User: What surface does the binder cover on this target, a DUF4410 domain-containing protein from Prosthecobacter sp.?

Target sequence: MTLSHALRLSALTAALALCSCATSTPHATIIAPLTAQICQGDEVYAKVTTSDGRMTEAECETLGLQITRDVQAMAPPPAGAPNRYDVEVNITRYSGGNFFARTLLPGTGQIRTEGTVTVYQMPKHVLVGQFVINKHFMIGGIYGATVDVNTISTAFSRAVAKTLCQVR

Starting binder sequence: DEEKRELMKEMILTFYDRLDESGLENKEEIERAFIELMDEVAKTDDLEEAKKMFDEFMEKYFN

The predicted pose of the binder on its target:
Amino acid sequence: MTLSHALRLSALTAALALCSCATSTPHATIIAPLTAQICQGDEVYAKVTTSDGRMTEAECETLGLQITRDVQAMAPPPAGAPNRYDVEVNITRYSGGNFFARTLLPGTGQIRTEGTVTVYQMPKHVLVGQFVINKHFMIGGIYGATVDVNTISTAFSRAVAKTLCQVR
Amino acid sequence: DEEKRELMKEMILTFYDRLDESGLENKEEIERAFIELMDEVAKTDDLEEAKKMFDEFMEKYFN
Repeated sequence: MTLSHALRLSALTAALALCSCATSTPHATIIAPLTAQICQGDEVYAKVTTSDGRMTEAECETLGLQITRDVQAMAPPPAGAPNRYDVEVNITRYSGGNFFARTLLPGTGQIRTEGTVTVYQMPKHVLVGQFVINKHFMIGGIYGATVDVNTISTAFSRAVAKTLCQVR
Repeated sequence: DEEKRELMKEMILTFYDRLDESGLENKEEIERAFIELMDEVAKTDDLEEAKKMFDEFMEKYFN
């Protein structure tokens, strides 16, 4: 086997590893690749729904407004004419009520917000990305009163905005 | 005090964001250490001292 074959095989393996990393980021698990980036001046409409009965309609509305604000705060300068995006968020897991649990084990007593985010470019309603955000806070023990619904909602919203705006 | 509550919330948000970005293998150990920091921050009346405690923690674990 020549050195050239070894280098090409190594490059292919590295490319596959990079593709695997690109399907999962520190903030989000990518389901459908983001083919658009939200920029300054774009119109963004974030709508939050929930399939978890512990999350209220008022909390969904608040989170939607918060996502819109966080996107506007993080959006990079535009490269062209503004676009319009609908951002649909479905919260699938919402456990904000156990502020006093201390956990010594992963996955127990956590404060958690998990949701699926689907992004459409309007007006043609074209899918331009889909991802999952999953936030876990283990700090619900002694300081449960400091970690509340607003804190975990803010962490979720910031992760959504970073992903949409493609900010680290 | 409301100002201190808001500061502690921002500390928590900053910490978890950096922990997620870090890729460190000992995340649970670091998280437990952060809980101990927040206990001490809660007892600290001087906001500038609280900020210094947080900044030193973040440098220790993420620098």

Reply: It covers a largely hydrophobic patch around the target's Phe137, Met138, Ile139 and Tyr143, and an adjoining helix running from Thr151 to Lys162. The binder's first two helices make the contacts. All structures and binding effects here are computed, so however plausible, they remain predictions.

User: The first mutant is p.Asp17Arg + p.Glu31Trp. The binder's Asp17 forms a salt bridge with target Lys162, and Glu31 lies against Met138, hydrogen bonding to its backbone. What happens?

Reply: The calculation strongly disfavors it and finds no reliable binding position. Arginine would put a positive charge beside Lys162, and tryptophan cannot accept a hydrogen bond as glutamate does. Either could be responsible.

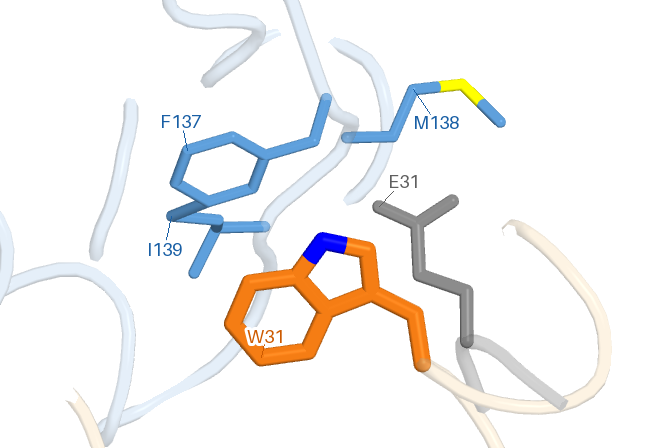
Close-up of p.Glu31Trp near Phe137, Met138 and Ile139, with the old side chain gray, the new one orange and target residues blue. The close-ups each come from a single predicted structure, whose polar contacts are dashed; the discussion ignores those that don't recur across predictions.

User: What about p.Glu10Lys + p.Leu13Lys? Glu10 pairs with target Arg158, while Leu13 rests on Thr151, Thr154 and Ala155.

Reply: It is predicted to bind much more weakly, with no dependable pose. One lysine probably repels Arg158, while the other brings charge onto an uncharged patch.

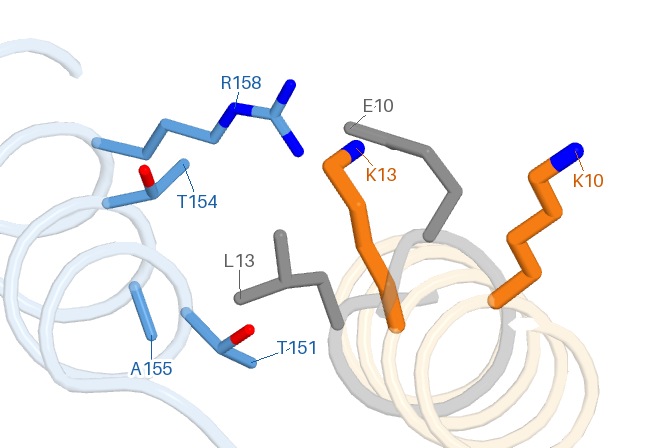
Close-up of p.Glu10Lys + p.Leu13Lys with target Thr151, Thr154, Ala155 and Arg158.

User: In p.Glu21Asp + p.Ala42Gln, the old residues touch target His27 and Tyr143, respectively. How does it fare?

Reply: Worse binding is predicted, and the binder's placement is uncertain. Aspartate shortens the reach toward His27, and glutamine may crowd Tyr143.

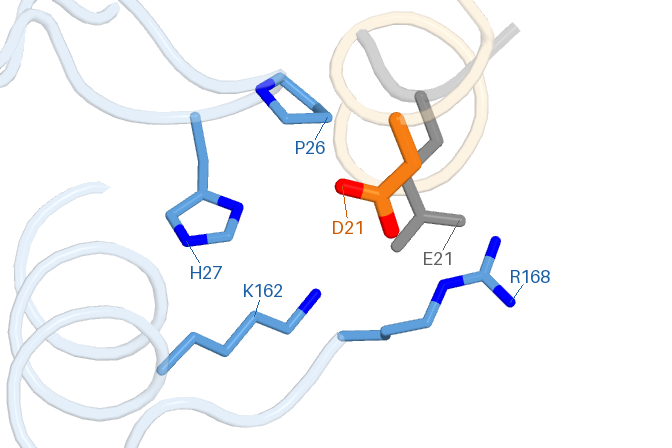
Close-up of p.Glu21Asp with target Pro26, His27, Lys162 and Arg168.

User: And p.Leu13Gln + p.Glu21Asp, at the contacts with the target's threonine and alanine patch and with His27?

Reply: This mutant is also disfavored by the calculation, without a trustworthy pose. A polar amide may suit that patch less than leucine does, though the aspartate could contribute too.

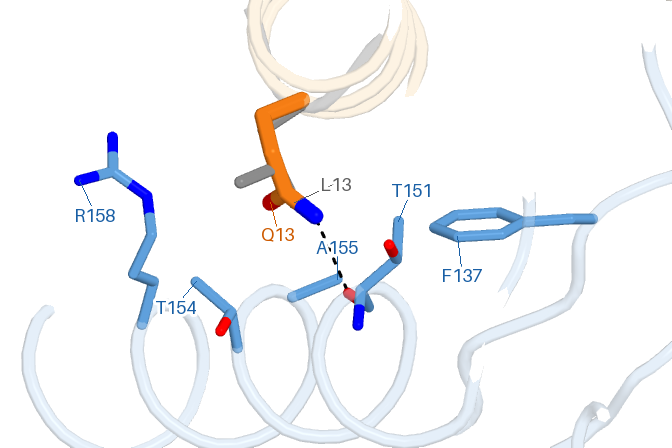
Close-up of p.Leu13Gln with target Phe137, Thr151, Thr154, Ala155 and Arg158.

User: Next is p.Met8Ile + p.Glu31Lys. Met8 leans on target Tyr143, and Glu31 meets the Met138 backbone.

Reply: The pair is predicted to be very harmful, leaving the contacts unresolved. Lysine cannot accept a backbone hydrogen bond, and the shorter, branched isoleucine may not reach Tyr143.

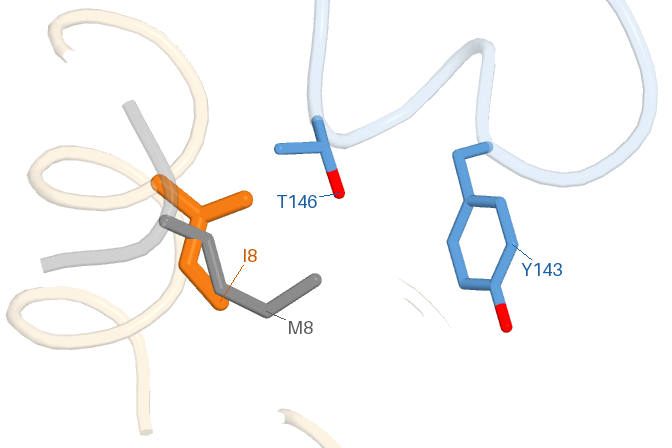
Close-up of p.Met8Ile, laid onto the earlier pose, with target Tyr143 and Thr146.

User: How about p.Glu10Asp + p.Glu21Leu, changing the binder's partners for Arg158 and His27?

Reply: Predicted binding is far weaker, and no clear arrangement emerges. Aspartate keeps the charge but may be too short for Arg158, while leucine removes an acid from a binder facing a basic surface.

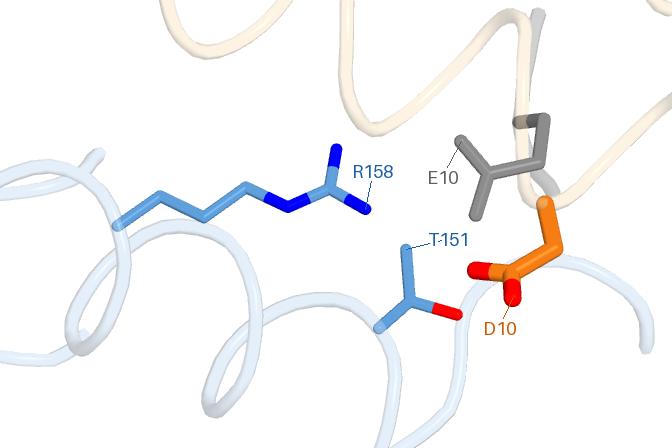
Close-up of p.Glu10Asp, laid onto the earlier pose, with target Thr151 and Arg158.

User: What of p.Glu21Tyr + p.Ile35Tyr? Glu21 touches His27, and Ile35 sits against target Met138 and Ile139.

Reply: It is predicted to bind worse, and its docking is uncertain. A large ring may not fit where Ile35 sits, but the other tyrosine's effect cannot be separated out.

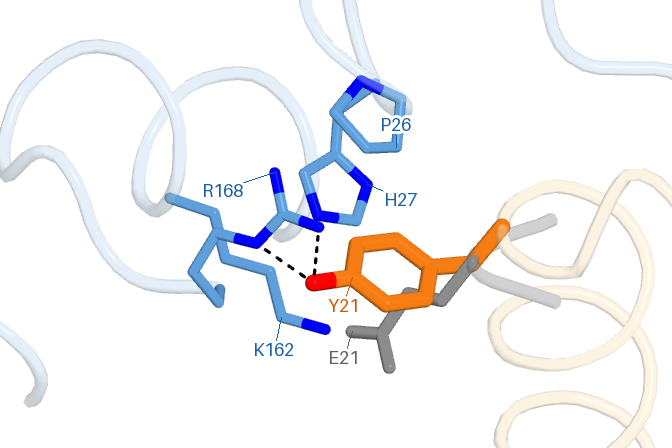
Close-up of p.Glu21Tyr with target Pro26, His27, Lys162 and Arg168.

User: Then comes p.Glu31Tyr + p.Met38Ile. Glu31 bonds to Met138, and the binder's Met38 contacts Ile139 and Tyr143.

Reply: The calculation disfavors this heavily and cannot place the binder with confidence. Tyrosine is a poor stand-in for a carboxylate, and isoleucine may lack the flexibility that lets methionine fit against Tyr143.

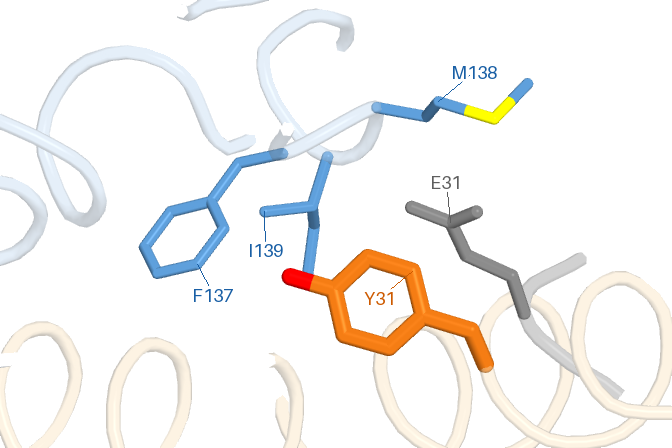
Close-up of p.Glu31Tyr, laid onto the earlier pose, with target Phe137, Met138 and Ile139.

User: What does p.Asp17Ile + p.Glu21Asn do? Those acids meet target Lys162 and His27.

Reply: Much weaker binding is predicted, with no settled pose. Both negative charges go, and isoleucine cannot pair with Lys162, so lost electrostatic attraction is a plausible cause.

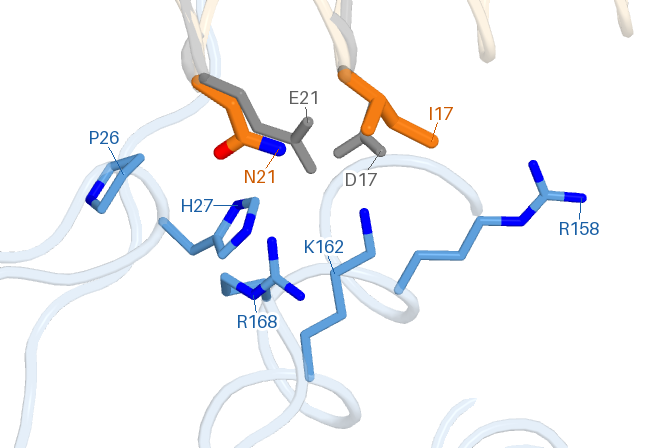
Close-up of p.Asp17Ile + p.Glu21Asn, laid onto the earlier pose, with target Pro26, His27, Arg158, Lys162 and Arg168.

User: And p.Glu31Lys + p.Phe34Leu? The old side chains lie on target Met138 and Ile139, respectively.

Reply: It is predicted to bind far worse, again without reliable contacts. Losing Glu31 is a recurring suspect, although leucine also offers Ile139 less hydrophobic surface than phenylalanine.

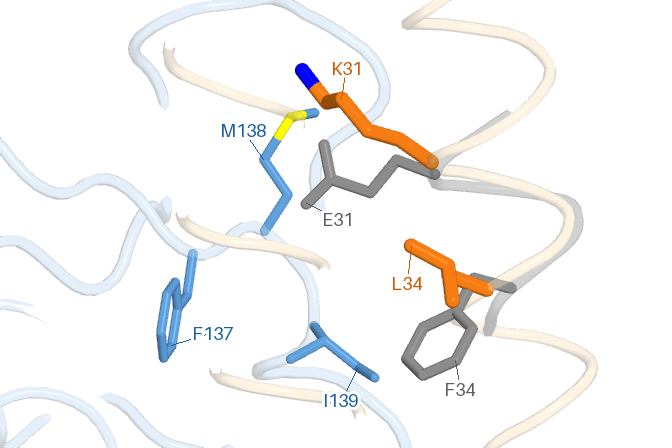
Close-up of p.Glu31Lys + p.Phe34Leu, laid onto the earlier pose, with target Phe137, Met138 and Ile139.

User: Consider p.Asp20Glu + p.Glu48Ala. Asp20 forms a salt bridge with target Lys135, and Glu48, in the binder's third helix, has no steady target contact.

Reply: This mutant is predicted to bind much more tightly and becomes the running best, so both substitutions carry forward. Glu20 keeps the salt bridge, and Ala48 stays off the target. The binder's Arg32 gains contact with Met138, while Ala42 leaves Tyr143. Glutamate's extra length may ease the pairing, and alanine may steady its helix, but neither is isolated and the contacts hardly explain so large a gain.

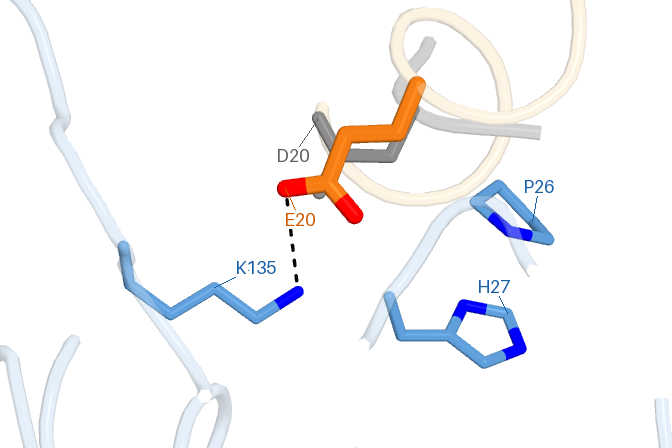
Close-up of p.Asp20Glu with target Pro26, His27 and Lys135.

User: On that design, what about p.Leu13Phe + p.Asp39Asn? Leu13 covers Thr151, Thr154 and Ala155. Asp39 touches target Gly141 and Ile142 and hydrogen bonds to the backbone of Ile142 and Tyr143.

Reply: It is predicted to bind more weakly than the running best. Phe13 adds contact with Arg158, and Asn39 keeps the backbone bonds while trading packing on Ile142 for Tyr143. However, the binder's Met8 loses Tyr143 and Arg32 loses Met138. The bulkier ring may shift the binder.

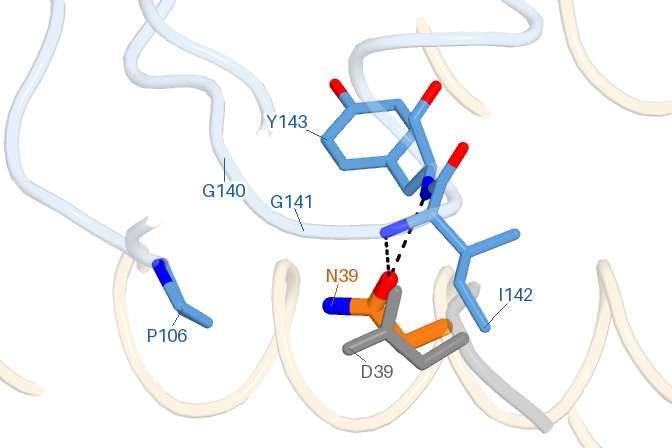
Close-up of p.Asp39Asn with target Pro106, Gly140, Gly141, Ile142 and Tyr143.

User: How does p.Asp17Ser + p.Met38Val fare? Asp17 pairs with Lys162, and Met38 now rests on Tyr143.

Reply: It is strongly disfavored by the calculation, and no credible pose remains. Serine cannot form the salt bridge, and valine probably leaves a gap beside the target's ring.

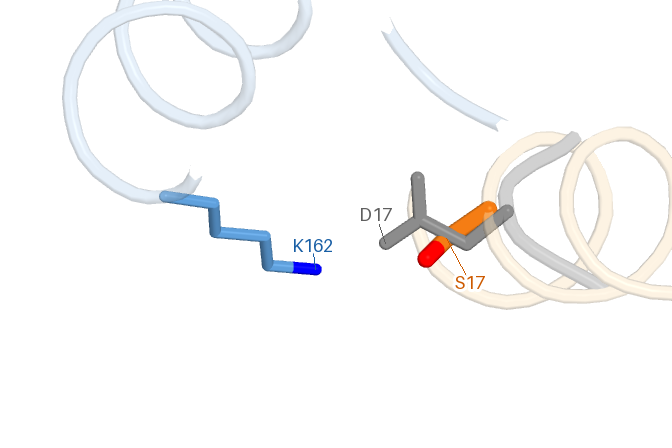
Close-up of p.Asp17Ser with target Lys162.

User: What about p.Leu13Phe + p.Glu31Lys, at the contacts with the threonine and alanine patch and with Met138?

Reply: Predicted binding is much worse, and the interface is undefined. The earlier Phe13 mutant held a pose, whereas no Lys31 mutant does, which casts more suspicion on the lysine.

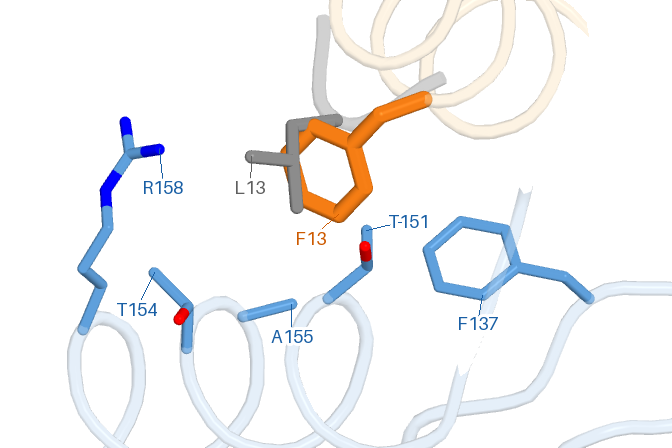
Close-up of p.Leu13Phe with target Phe137, Thr151, Thr154, Ala155 and Arg158.

User: Next is p.Tyr16Phe + p.Asp39Leu. The binder's Tyr16 lies on Phe137 and hydrogen bonds to the Met138 backbone, while Asp39 bonds to the backbone of Ile142 and Tyr143.

Reply: These substitutions are predicted to be very harmful together, with no convincing placement. Neither new side chain can hydrogen bond, so target backbone groups probably lose their partners at both sites.

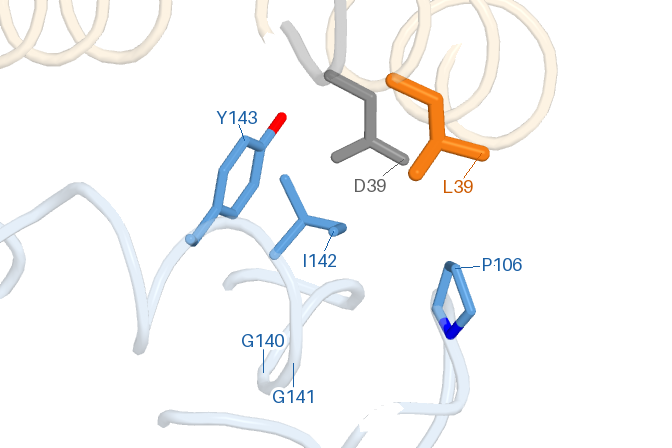
Close-up of p.Asp39Leu with target Pro106, Gly140, Gly141, Ile142 and Tyr143.

User: And p.Glu31Thr + p.Met38Phe, where the old residues touch Met138 and Tyr143?

Reply: Far weaker binding is predicted. Thr31 still touches Met138, and Phe38 reaches both Tyr143 and Val147, but the binder's Met8, Ile12 and Ile35 all lose Tyr143. The new ring may displace the target's tyrosine from its other partners, though losing Glu31 could matter as well.

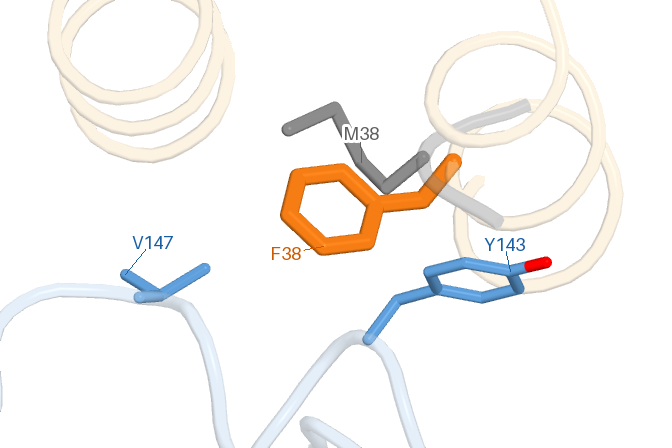
Close-up of p.Met38Phe with target Tyr143 and Val147.

User: What happens with p.Ile35Val + p.Asp39Asn? Ile35 contacts Met138 and Tyr143, and Asp39 bonds to the backbone of Ile142 and Tyr143.

Reply: The calculation favors this mutant, and it becomes the running best with both substitutions. Val35 keeps those contacts and adds target Pro106 and Ile139. Asn39 adds a hydrogen bond to the Gly140 backbone, while Met8 loses Tyr143 and Glu21 loses Pro26.

Smaller valine may let the helix settle closer, and asparagine can donate hydrogen bonds as well as accept them. Asn39 also appears in the disfavored mutant with Phe13, so it cannot take the credit alone.

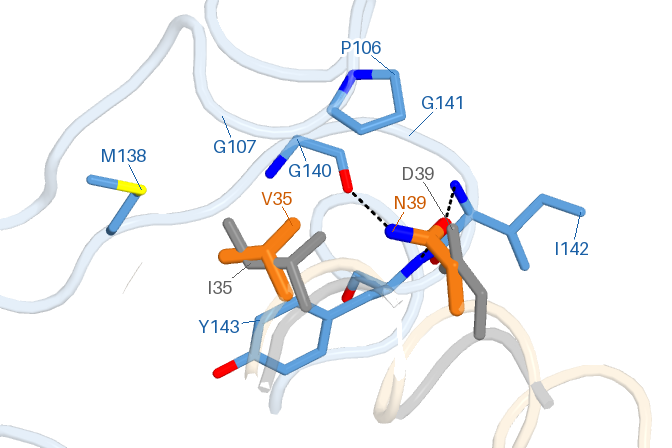
Close-up of p.Ile35Val + p.Asp39Asn with target Pro106, Gly107, Met138, Gly140, Gly141, Ile142 and Tyr143.

User: From there, what about p.Leu13Ile + p.Asn39Pro? Leu13 sits on its usual patch, and Asn39 bonds to the backbone of Gly140, Ile142 and Tyr143.

Reply: It is predicted to bind much worse. Ile13 keeps leucine's contacts, but Pro39 only grazes Ile142 and Tyr143. Val35 swaps Pro106 and Met138 for Ile142, and Arg32 loses Met138. New contacts from Asp17 to Lys135 and Glu21 to His27 apparently do not compensate. Proline is the likelier cause, since it removes the hydrogen bonds and tends to distort helices.

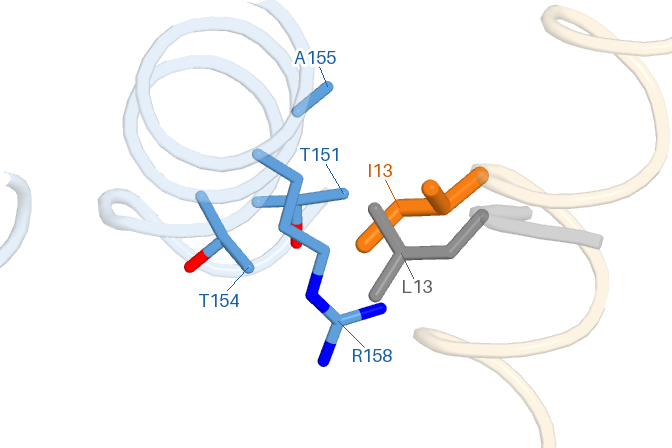
Close-up of p.Leu13Ile with target Thr151, Thr154, Ala155 and Arg158.

User: And p.Val35Thr + p.Ala42Ser? Val35 nestles among Pro106, Met138, Ile139 and Tyr143, and Ala42 now touches Ile142.

Reply: The pair is predicted to be harmful. Thr35 keeps only Pro106 and Tyr143, and Ser42 just brushes Ile142. Glu31 and Asn39 lose their bonds to Met138 and Gly140, respectively, and the binder's Lys43 leaves Ile142, although Met8 gains Thr146 and Glu21 regains Pro26. Hydroxyl groups probably suit these hydrophobic spots poorly.

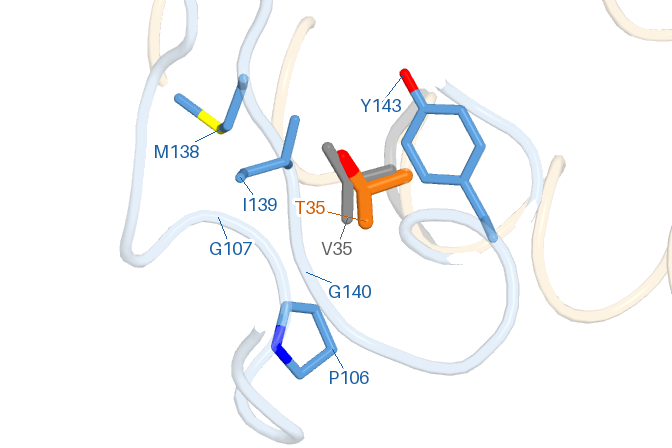
Close-up of p.Val35Thr with target Pro106, Gly107, Met138, Ile139, Gly140 and Tyr143.

User: Which design is best overall?

Reply: The one carrying p.Asp20Glu + p.Ile35Val + p.Asp39Asn + p.Glu48Ala. It is predicted to bind far better than the start, with a confidently modelled interface.

Final binder sequence: DEEKRELMKEMILTFYDRLEESGLENKEEIERAFVELMNEVAKTDDLAEAKKMFDEFMEKYFN

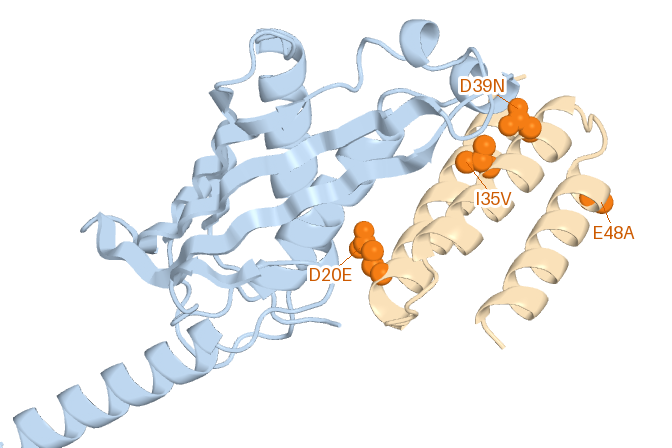
The whole final complex, with the target pale blue, the binder pale orange and side chains that differ from the start as orange spheres.

User: So what does this target want from a binder?

Reply: The predictions favor a snug hydrophobic center: binder Ile12 against target Phe137, Tyr143 and Val147, Leu13 on the threonine and alanine patch, Val35 by Met138 and Ile139, Met38 on Tyr143, and Ala42 by Ile142. They also favor polar partners for the target's backbone, with Tyr16 and Glu31 at Met138 and Asn39 along Gly140 to Tyr143. Around these, acidic Glu10, Asp17 and Glu20 pair with target Arg158, Lys162 and Lys135.

Because the substitutions come in pairs, individual preferences remain inferences. The predictions argue against removing or reversing those charges, replacing Glu21 or Glu31, and putting a proline or leucine at 39. They also disfavor aromatic bulk at 13, 35 or 38 and polar side chains at 13, 35 or 42.